An exposed β-strand edge poses a particular chemical problem: a partner must satisfy its backbone hydrogen-bonding groups in place of water while fitting side chains against the surface alongside. The site on MutT, annotated as a DNA mismatch repair protein, offered such an edge beside a helix, with hydrophobic and charged residues intermixed.

The target sequence was: MKLATLCYVRKDKKTLMLHRVKKPDDVHEGKWNGLGGKFEPGESPEDCVIREVREESGLKIRRPKLKGVLTFPDFAKREDWYVFVFTASDFTGRLLDSPEGNLAWIPDRDLLKLNLWGGDKVFLPLLDRPGCFSGKFRYRGGRLLTYSVENYR

The starting minibinder was: QDYDDPLKYIVSAELLPNGVRVEARLPSGETLPFFIDGDDVIAEGVTPEQRRFLKRVAELVRAAFAENQ

Folding the sequences together gives this model.
């Protein structure tokens, strides 16, 4: 079982996205993702997301907003993943190179045009809604098989 | 009408060999099952208004499962 965070840093109707192209064995190869990674021992979701955004982008986010939880059963190497999803619009710092790919500010209206995981097309629009969502997405070989979503106030 | 936002009403979807099985939550709170077969929306006992709504839901569901097309 793995715990992780995922953050969508937003500014001026754009979202910072990572194009995963620098690691040949990456299950995400060619996809566009938000910023994030695995918890370290003792971290809260907020500790993890702040650290991961800094490590991947050089940005220091403040007051990240929890938007939801994602469950990915039997994802890559047959592990269950549980992911806390945040947005952040209060940040400082300068973008640095990412070892995982290329960072770009993508206009929000163009996000769904990116090469995304199929389930991301389901939950990304929910980032703009009030409340929190809980989504479960089952993949096999990069292909979405099932999903379900619950919305909470 | 209460059918103004299809994202609000999708509860679940499952890819099957011959299409996609979907459960949509109507504004009433009732769950309405339907099936997507290519461009067709297959649903029993639905009004014309419900069918138009389900066609909009289906477009969103197709996008989620279309990453291999």
């Amino acid at each position: 079982m793995k715990l992780a965070t995922l953050c969508y840093v937003r500014k001026d109707k754009k979202t910072l996205m990572l194009h995963r192209v620098k690691k040949p064995d990456d299950v995400h190869e060619g996809k566009w993702n938000g910023l994030g990674g695995k918890f370290e021992p003792g971290e809260s979701p907020e500790d993890c997301v702040i650290r991961e955004v800094r490590e991947e982008s050089g940005l220091k986010i403040r007051r990240p907003k929890l938007k939801g939880v994602l469950t990915f059963p039997d994802f890559a190497k047959r592990e269950d993943w549980y992911v806390f999803v945040f947005t952040a619009s209060d940040f400082t710092g300068r973008l640095l190179d990412s070892p995982e790919g290329n960072l770009a500010w993508i206009p929000d209206r163009d996000l769904l045009k990116l090469n995304l995981w199929g389930g991301d097309k389901v939950f990304l629009p929910l980032l703009d809604r009030p409340g929190c969502f809980s989504g479960k997405f089952r993949y096999r070989g990069g292909r979405l098989l099932t999903y379900s979503v619950e919305n909470y106030r | 009408q209460d059918y103004d936002d299809p994202l609000k009403y999708i509860v679940s979807a499952e890819l099957l060999p011959n299409g996609v099985r979907v459960e949509a939550r109507l504004p009433s709170g009732e769950t309405l099952p339907f099936f997507i077969d290519g461009d067709d929306v297959i649903a029993e006992g639905v009004t014309p208004e419900q069918r138009r709504f389900l066609k909009r839901v289906a477009e969103l569901v197709r996008a989620a499962f279309a990453e291999n097309q």

All structures and outcomes here were predictions, with no measured affinities behind them.

The binder had 69 residues, so every higher number denotes a target residue. In the starting model, binder Val11, Ala13 and Leu15 paired through their backbones with target Val149, Tyr147 and Leu145. Phe65, on the binder helix, rested against Leu144, Leu145 and Tyr147, while Asp5 and Arg25 formed salt bridges with Arg129 and Glu150, respectively. Each design was made from, and compared with, the best so far, termed the parent.

## Design 1

Ile10Asn with Ala63Glu was far superior to the starting design by the score. On the binder's first strand, Ile10 had lain against Tyr147; Asn10 instead hydrogen-bonded to Glu150 and Asn151, including the latter's backbone, and Val11 took up contact with Tyr147. Glu63, in the helix, kept alanine's backbone hydrogen bond to Lys121. The amide plausibly suited this polar end of the target strand, although neither swap was isolated. Both were carried forward.

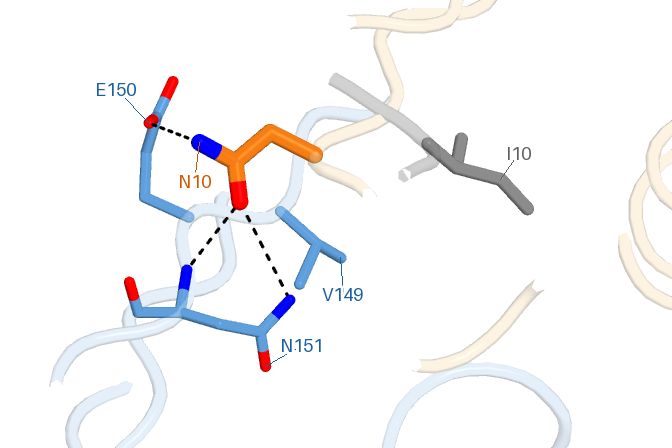
Ile10Asn near target Val149, Glu150 and Asn151 (blue), with the old side chain gray, the new one orange and the old binder laid onto the new pose. In every panel, a dashed line is a polar contact in that particular model; the text goes by what most predictions agree on, which may be fewer bonds.

## Design 2

Glu63Ala and Glu67Ala, both in the helix, gave a design superior by the score. Position 63 lost its hydrogen bond to Lys121, and position 67 exchanged a salt bridge with Arg143 for glancing contacts around Gly118. Binder Asn68 left the backbone of Leu116 to hydrogen-bond with that of Leu144 and settle against Arg143 and Leu144. This new seating may have outweighed the losses, which included an Asn10–Asn151 bond. The design became the parent.

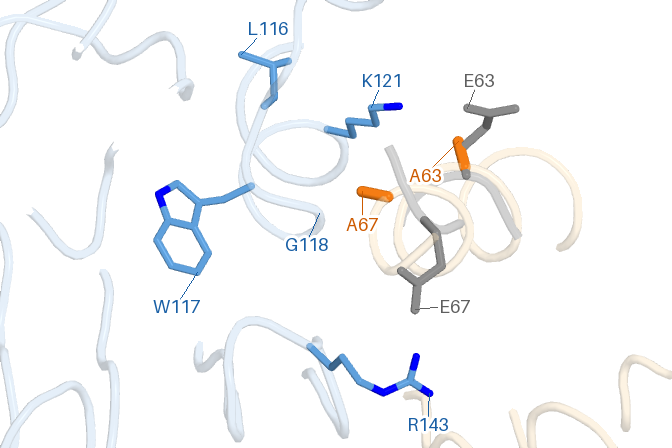
Glu67Ala and Glu63Ala with target Leu116, Trp117, Gly118, Lys121 and Arg143.

## Design 3

Lys8Leu with Asn10Phe was far inferior by the score. Loop position 8 remained peripheral. Phe10 lay along Ser148, Val149 and Glu150, but its ring could not replace asparagine's hydrogen bonds, a likely cost. Binder Leu7 also lost contact with Arg129.

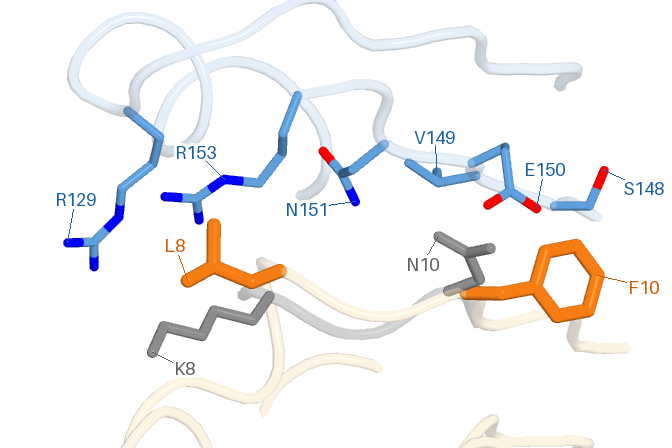
Asn10Phe and Lys8Leu with target Arg129, Ser148 to Asn151, and Arg153.

## Design 4

Combining Tyr9Met and Val61Met proved far inferior by the score. Loop residue 9 kept its backbone hydrogen bond to Asn151. In the helix, Met61 pressed against Tyr147, which valine had only grazed. The longer side chain may have crowded the target ring, though the pairing left the cause open.

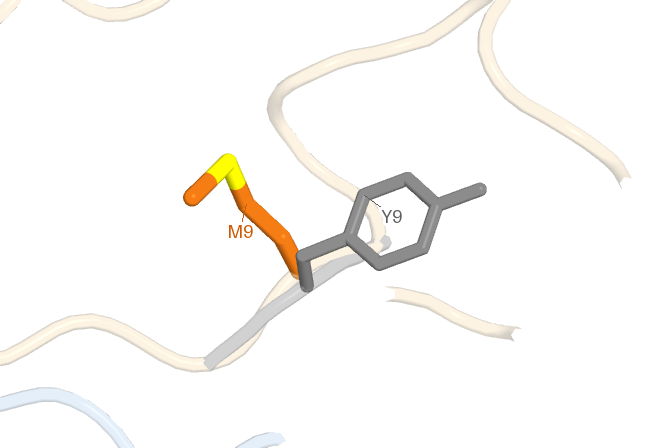
Tyr9Met, with no target residue close enough to be drawn.

## Design 5

By the score, Lys8Ile with Glu14Phe was inferior to the parent. Ile8 only brushed Asn151, and Leu7 again parted from Arg129. On the strand, Phe14 met Thr146 as glutamate had, so the ring apparently added hydrophobic surface without finding another partner.

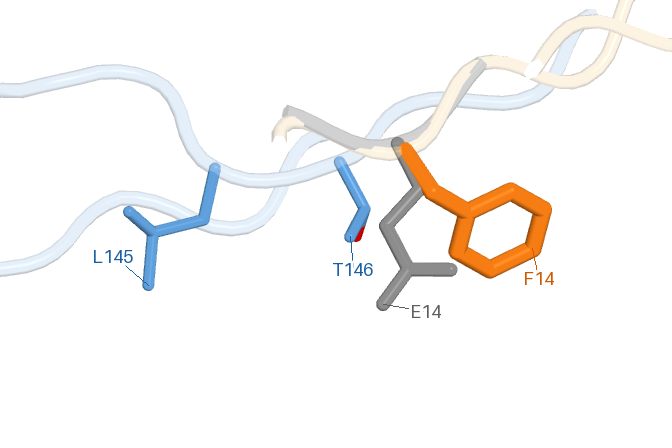
Glu14Phe beside target Leu145 and Thr146.

## Design 6

Ser12Phe and Val61Leu together were far inferior by the score. Serine had fitted against Ser148 across the paired strands, whereas phenylalanine only skimmed Tyr147 and Ser148. Leu61 made fuller contact with Tyr147 than valine had. Excess bulk at either position could have disturbed the fit.

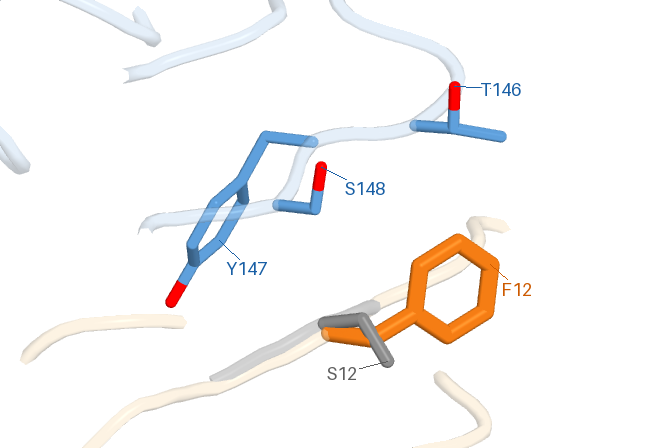
Ser12Phe opposite target Thr146, Tyr147 and Ser148.

## Design 7

The strand swaps Asn10Val and Ser12Tyr left the design inferior by the score. Val10 turned to Tyr147, like the original isoleucine, and the hydrogen bonds to Glu150 and Asn151 disappeared, including that from Tyr9's backbone. Tyr12 spanned Thr146 and Ser148, which seemingly did not compensate.

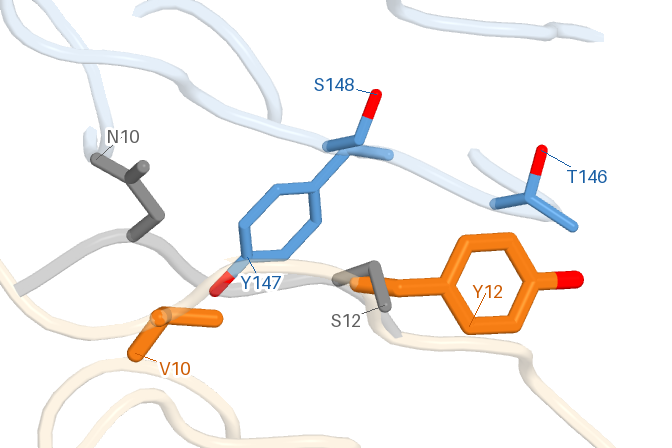
Asn10Val and Ser12Tyr with target Thr146, Tyr147 and Ser148, the old binder laid onto the new pose.

## Design 8

Gly45Asn was about level with the parent by the score. Neither residue at this loop position made lasting contact with the target, consistent with the lack of effect. The swap was not retained.

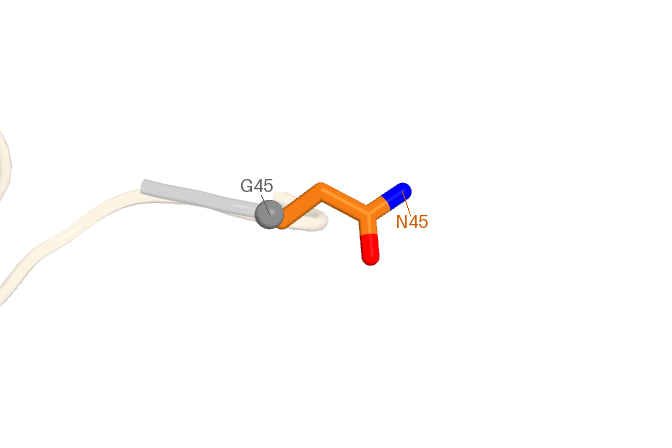
Gly45Asn, with no target residue near enough to show.

## Design 9

Asn68Tyr alone was inferior by the score. At the helix end, asparagine had contacted Arg143 and Leu144 and hydrogen-bonded to the latter's backbone; tyrosine merely grazed target Lys31. Although Asn10 regained a bond to Asn151 and Leu15 reached Arg143, the compact amide appeared to secure this end better.

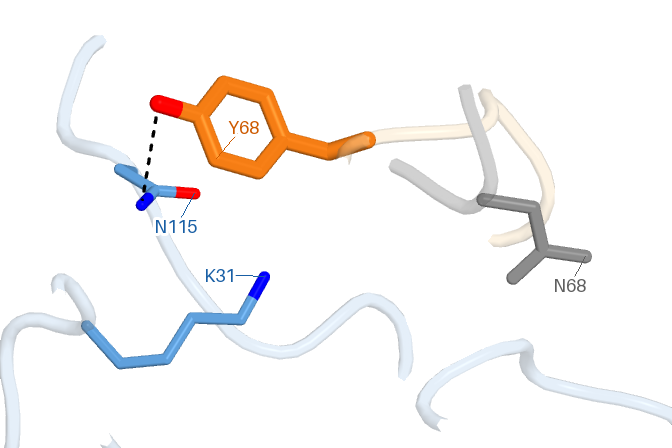
Asn68Tyr with target Lys31 and Asn115, the old binder laid onto the new pose.

## Design 10

Leu7Trp paired with Asn68Leu was far inferior by the score. Leu7, in the loop, had nestled against Pro125, Leu126 and Arg129; tryptophan lay instead against Arg129, Pro130 and Arg153. Leu68 scarcely touched Asn115 and lost asparagine's contacts. New backbone hydrogen bonds from the loop apparently could not offset leaving the target helix, releasing Leu144, or both.

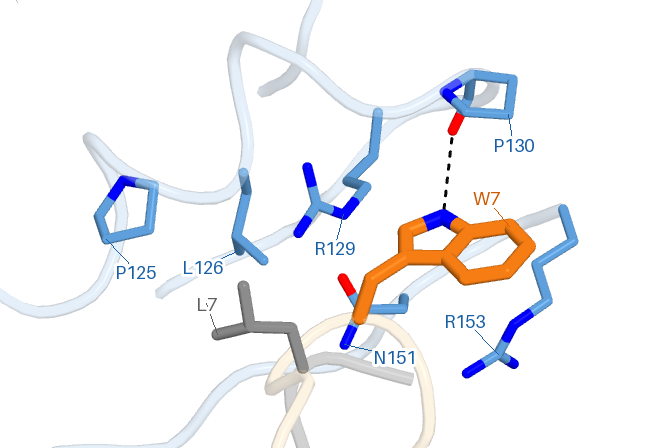
Leu7Trp among target Pro125, Leu126, Arg129, Pro130, Asn151 and Arg153.

## Design 11

The single swap Tyr9Ala was superior by the score. The backbone hydrogen bond to Asn151 persisted, as it required no ring, and neighbouring Asn10 gained a bond to the same residue. A smaller side chain may have let the loop settle more favorably. This design became the parent.

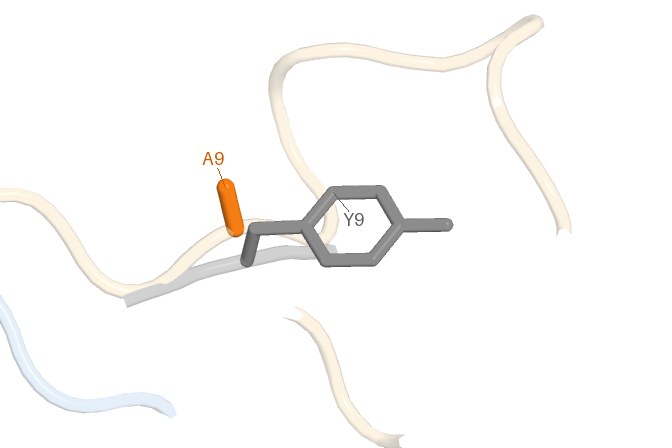
Tyr9Ala, with no target residue within drawing distance.

## Design 12

Asp5Tyr with Ala64Ser was far inferior by the score. Tyr5, in the loop, still lay against Arg129 but lacked the charge for a salt bridge. Ser64 kept alanine's faint contacts, including Val122, Leu144 and Tyr147, placing a hydroxyl in largely nonpolar surroundings. Either change could have been costly.

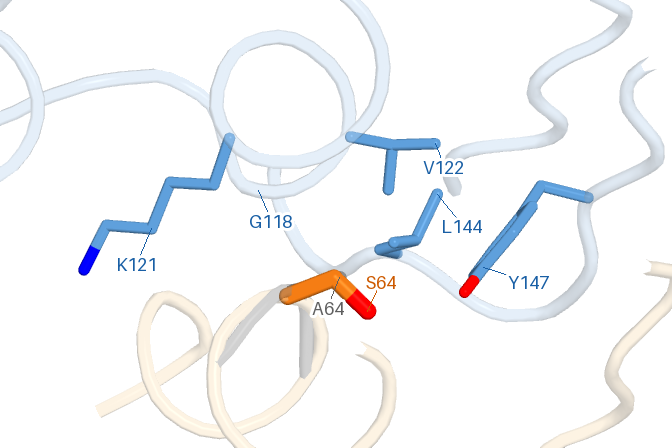
Ala64Ser facing target Gly118, Lys121, Val122, Leu144 and Tyr147.

## Design 13

With Val11Tyr, the design was inferior by the score. Backbone pairing with Val149 survived, but valine's contact with Tyr147 was lost. The compact, β-branched valine, a good strand former, probably fitted beside the target ring more readily.

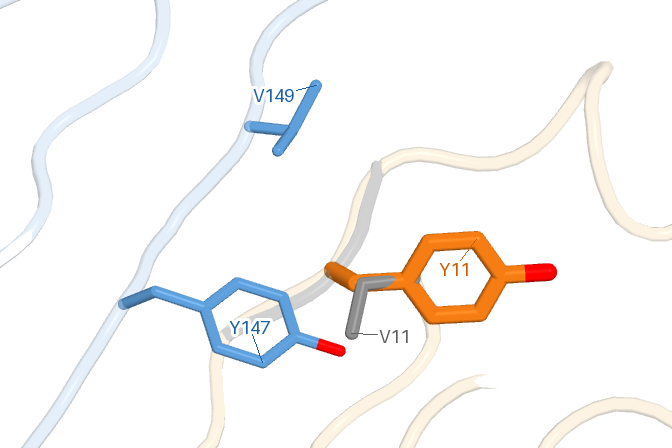
Val11Tyr beside target Tyr147 and Val149.

## Design 14

The helix swaps Ala63Trp and Phe65Met were together inferior by the score. Trp63 extended to Leu112 and Lys121, while Met65 kept phenylalanine's three partners, and each added a backbone hydrogen bond. Asn68, however, lost its hold on Arg143 and Leu144, which may have outweighed these gains.

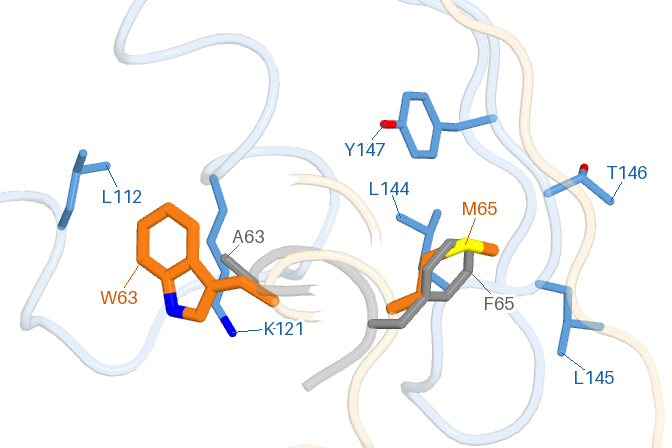
Phe65Met and Ala63Trp with target Leu112, Lys121 and Leu144 to Tyr147.

## Design 15

Ala13Thr with Ala64Pro was far inferior by the score. The complex could not be modelled reliably, so contacts offered no explanation. Ala13 had both paired with and rested on Tyr147. Threonine might have crowded that spot, and proline, lacking an amide hydrogen, might have disrupted the helix.

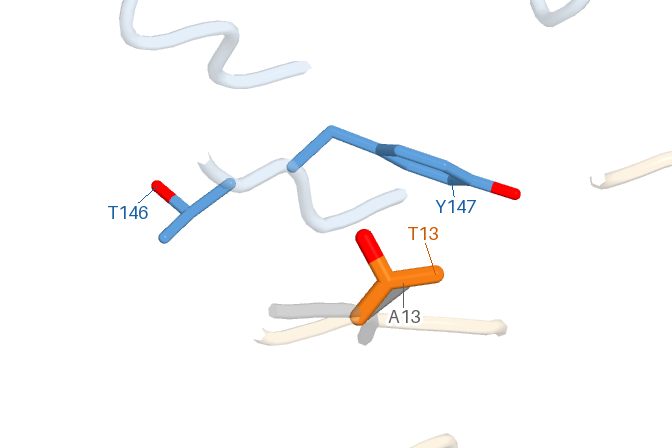
Ala13Thr near target Thr146 and Tyr147, the variant laid onto the parent's pose.

## Design 16

By the score, Val11Tyr with Ala64Leu was far inferior. Tyr11 contacted Tyr147 and Val149, and Leu64 filled in against Val122, Phe137, Leu144 and Tyr147, but Ala13 and Phe65 no longer packed against Tyr147. Despite new contacts from binder Lys8, the added bulk seemed to displace the central packing.

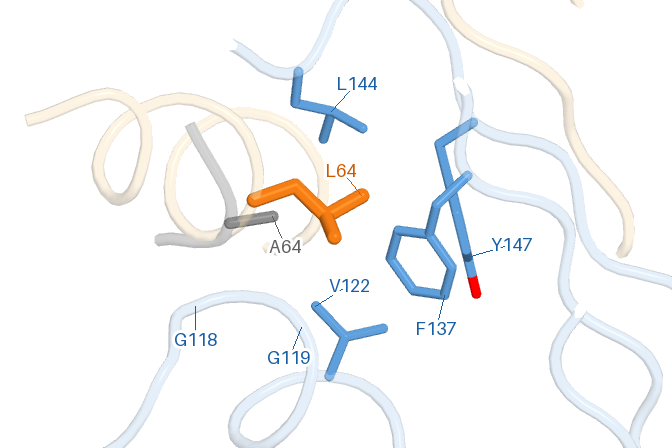
Ala64Leu among target Gly118, Val122, Phe137, Leu144 and Tyr147.

## Design 17

Ser12Thr was comparable to the parent by the score. Threonine met Ser148 as serine had, suggesting room for an extra methyl group but little benefit from it. The parent was kept.

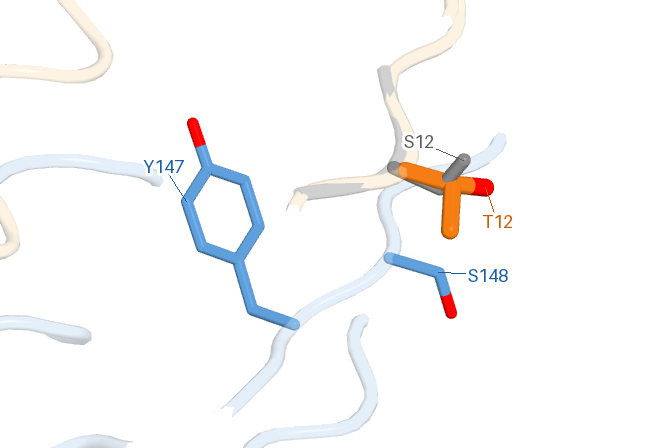
Ser12Thr opposite target Tyr147 and Ser148.

## Design 18

Val61Leu on its own was far inferior by the score. Leucine bore against Tyr147 where valine had hardly reached it, and Asn68 lost its hydrogen bond to Leu144, although Leu15 gained contact with Arg143. One extra methylene may have shifted the helix, and similar crowding could have contributed in designs 4 and 6.

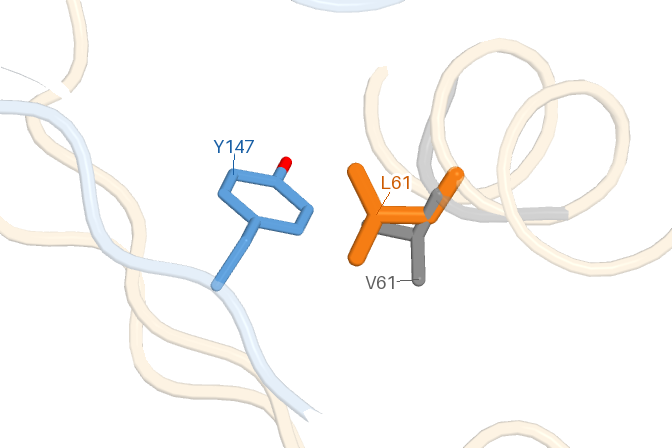
Val61Leu beside target Tyr147.

## Design 19

Asp5Ala with Ala63Leu was inferior by the score. Ala5 gave up the Arg129 salt bridge and found no stable partner, while Leu63 gained packing against Leu112 and Lys121. The lost charge pair was a plausible cause, though it was not tested alone.

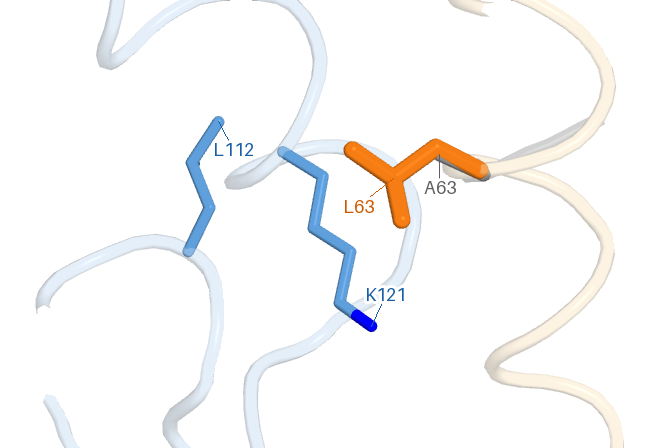
Ala63Leu with target Leu112 and Lys121.

## What the predictions favored

Design 11 was the best overall and far superior to the start by the score. It carried Tyr9Ala, Ile10Asn and Glu67Ala, position 63 having returned to alanine.

Its sequence was: QDYDDPLKANVSAELLPNGVRVEARLPSGETLPFFIDGDDVIAEGVTPEQRRFLKRVAELVRAAFAANQ

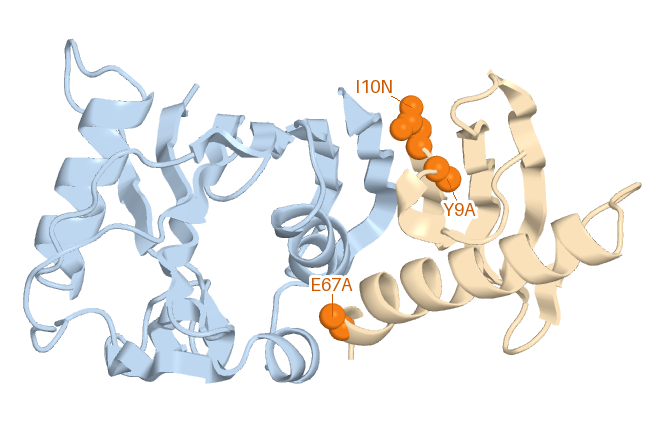
The final complex, with the target pale blue, the binder pale orange and side chains differing from the start as orange spheres.

The predictions favored a binder that extended the target's sheet through Val11, Ala13 and Leu15 and surrounded target Tyr147 with compact side chains at 11 and 13 and the ring of Phe65. Polar amides flanked this hydrophobic centre, with Asn10 bonding to Glu150 and Asn151, and Asn68 to the backbone of Leu144. Leu7 covered the target helix, and an acidic residue at 5 paired with Arg129. The Arg25–Glu150 salt bridge was present but never varied.

Elsewhere the predictions favored small residues: alanine at 9, 63, 64 and 67, serine or threonine at 12, and valine at 61. Single swaps argued against leucine at 61 and tyrosine at 9, 11 or 68. Paired swaps argued, less directly, against hydrophobic residues at 10, aromatic ones at 12, loss of the charge at 5 and replacement of Ala64. Added bulk often made new contacts, but predicted binding was better when the close fit around Tyr147 and the hydrogen bonds on either side were preserved.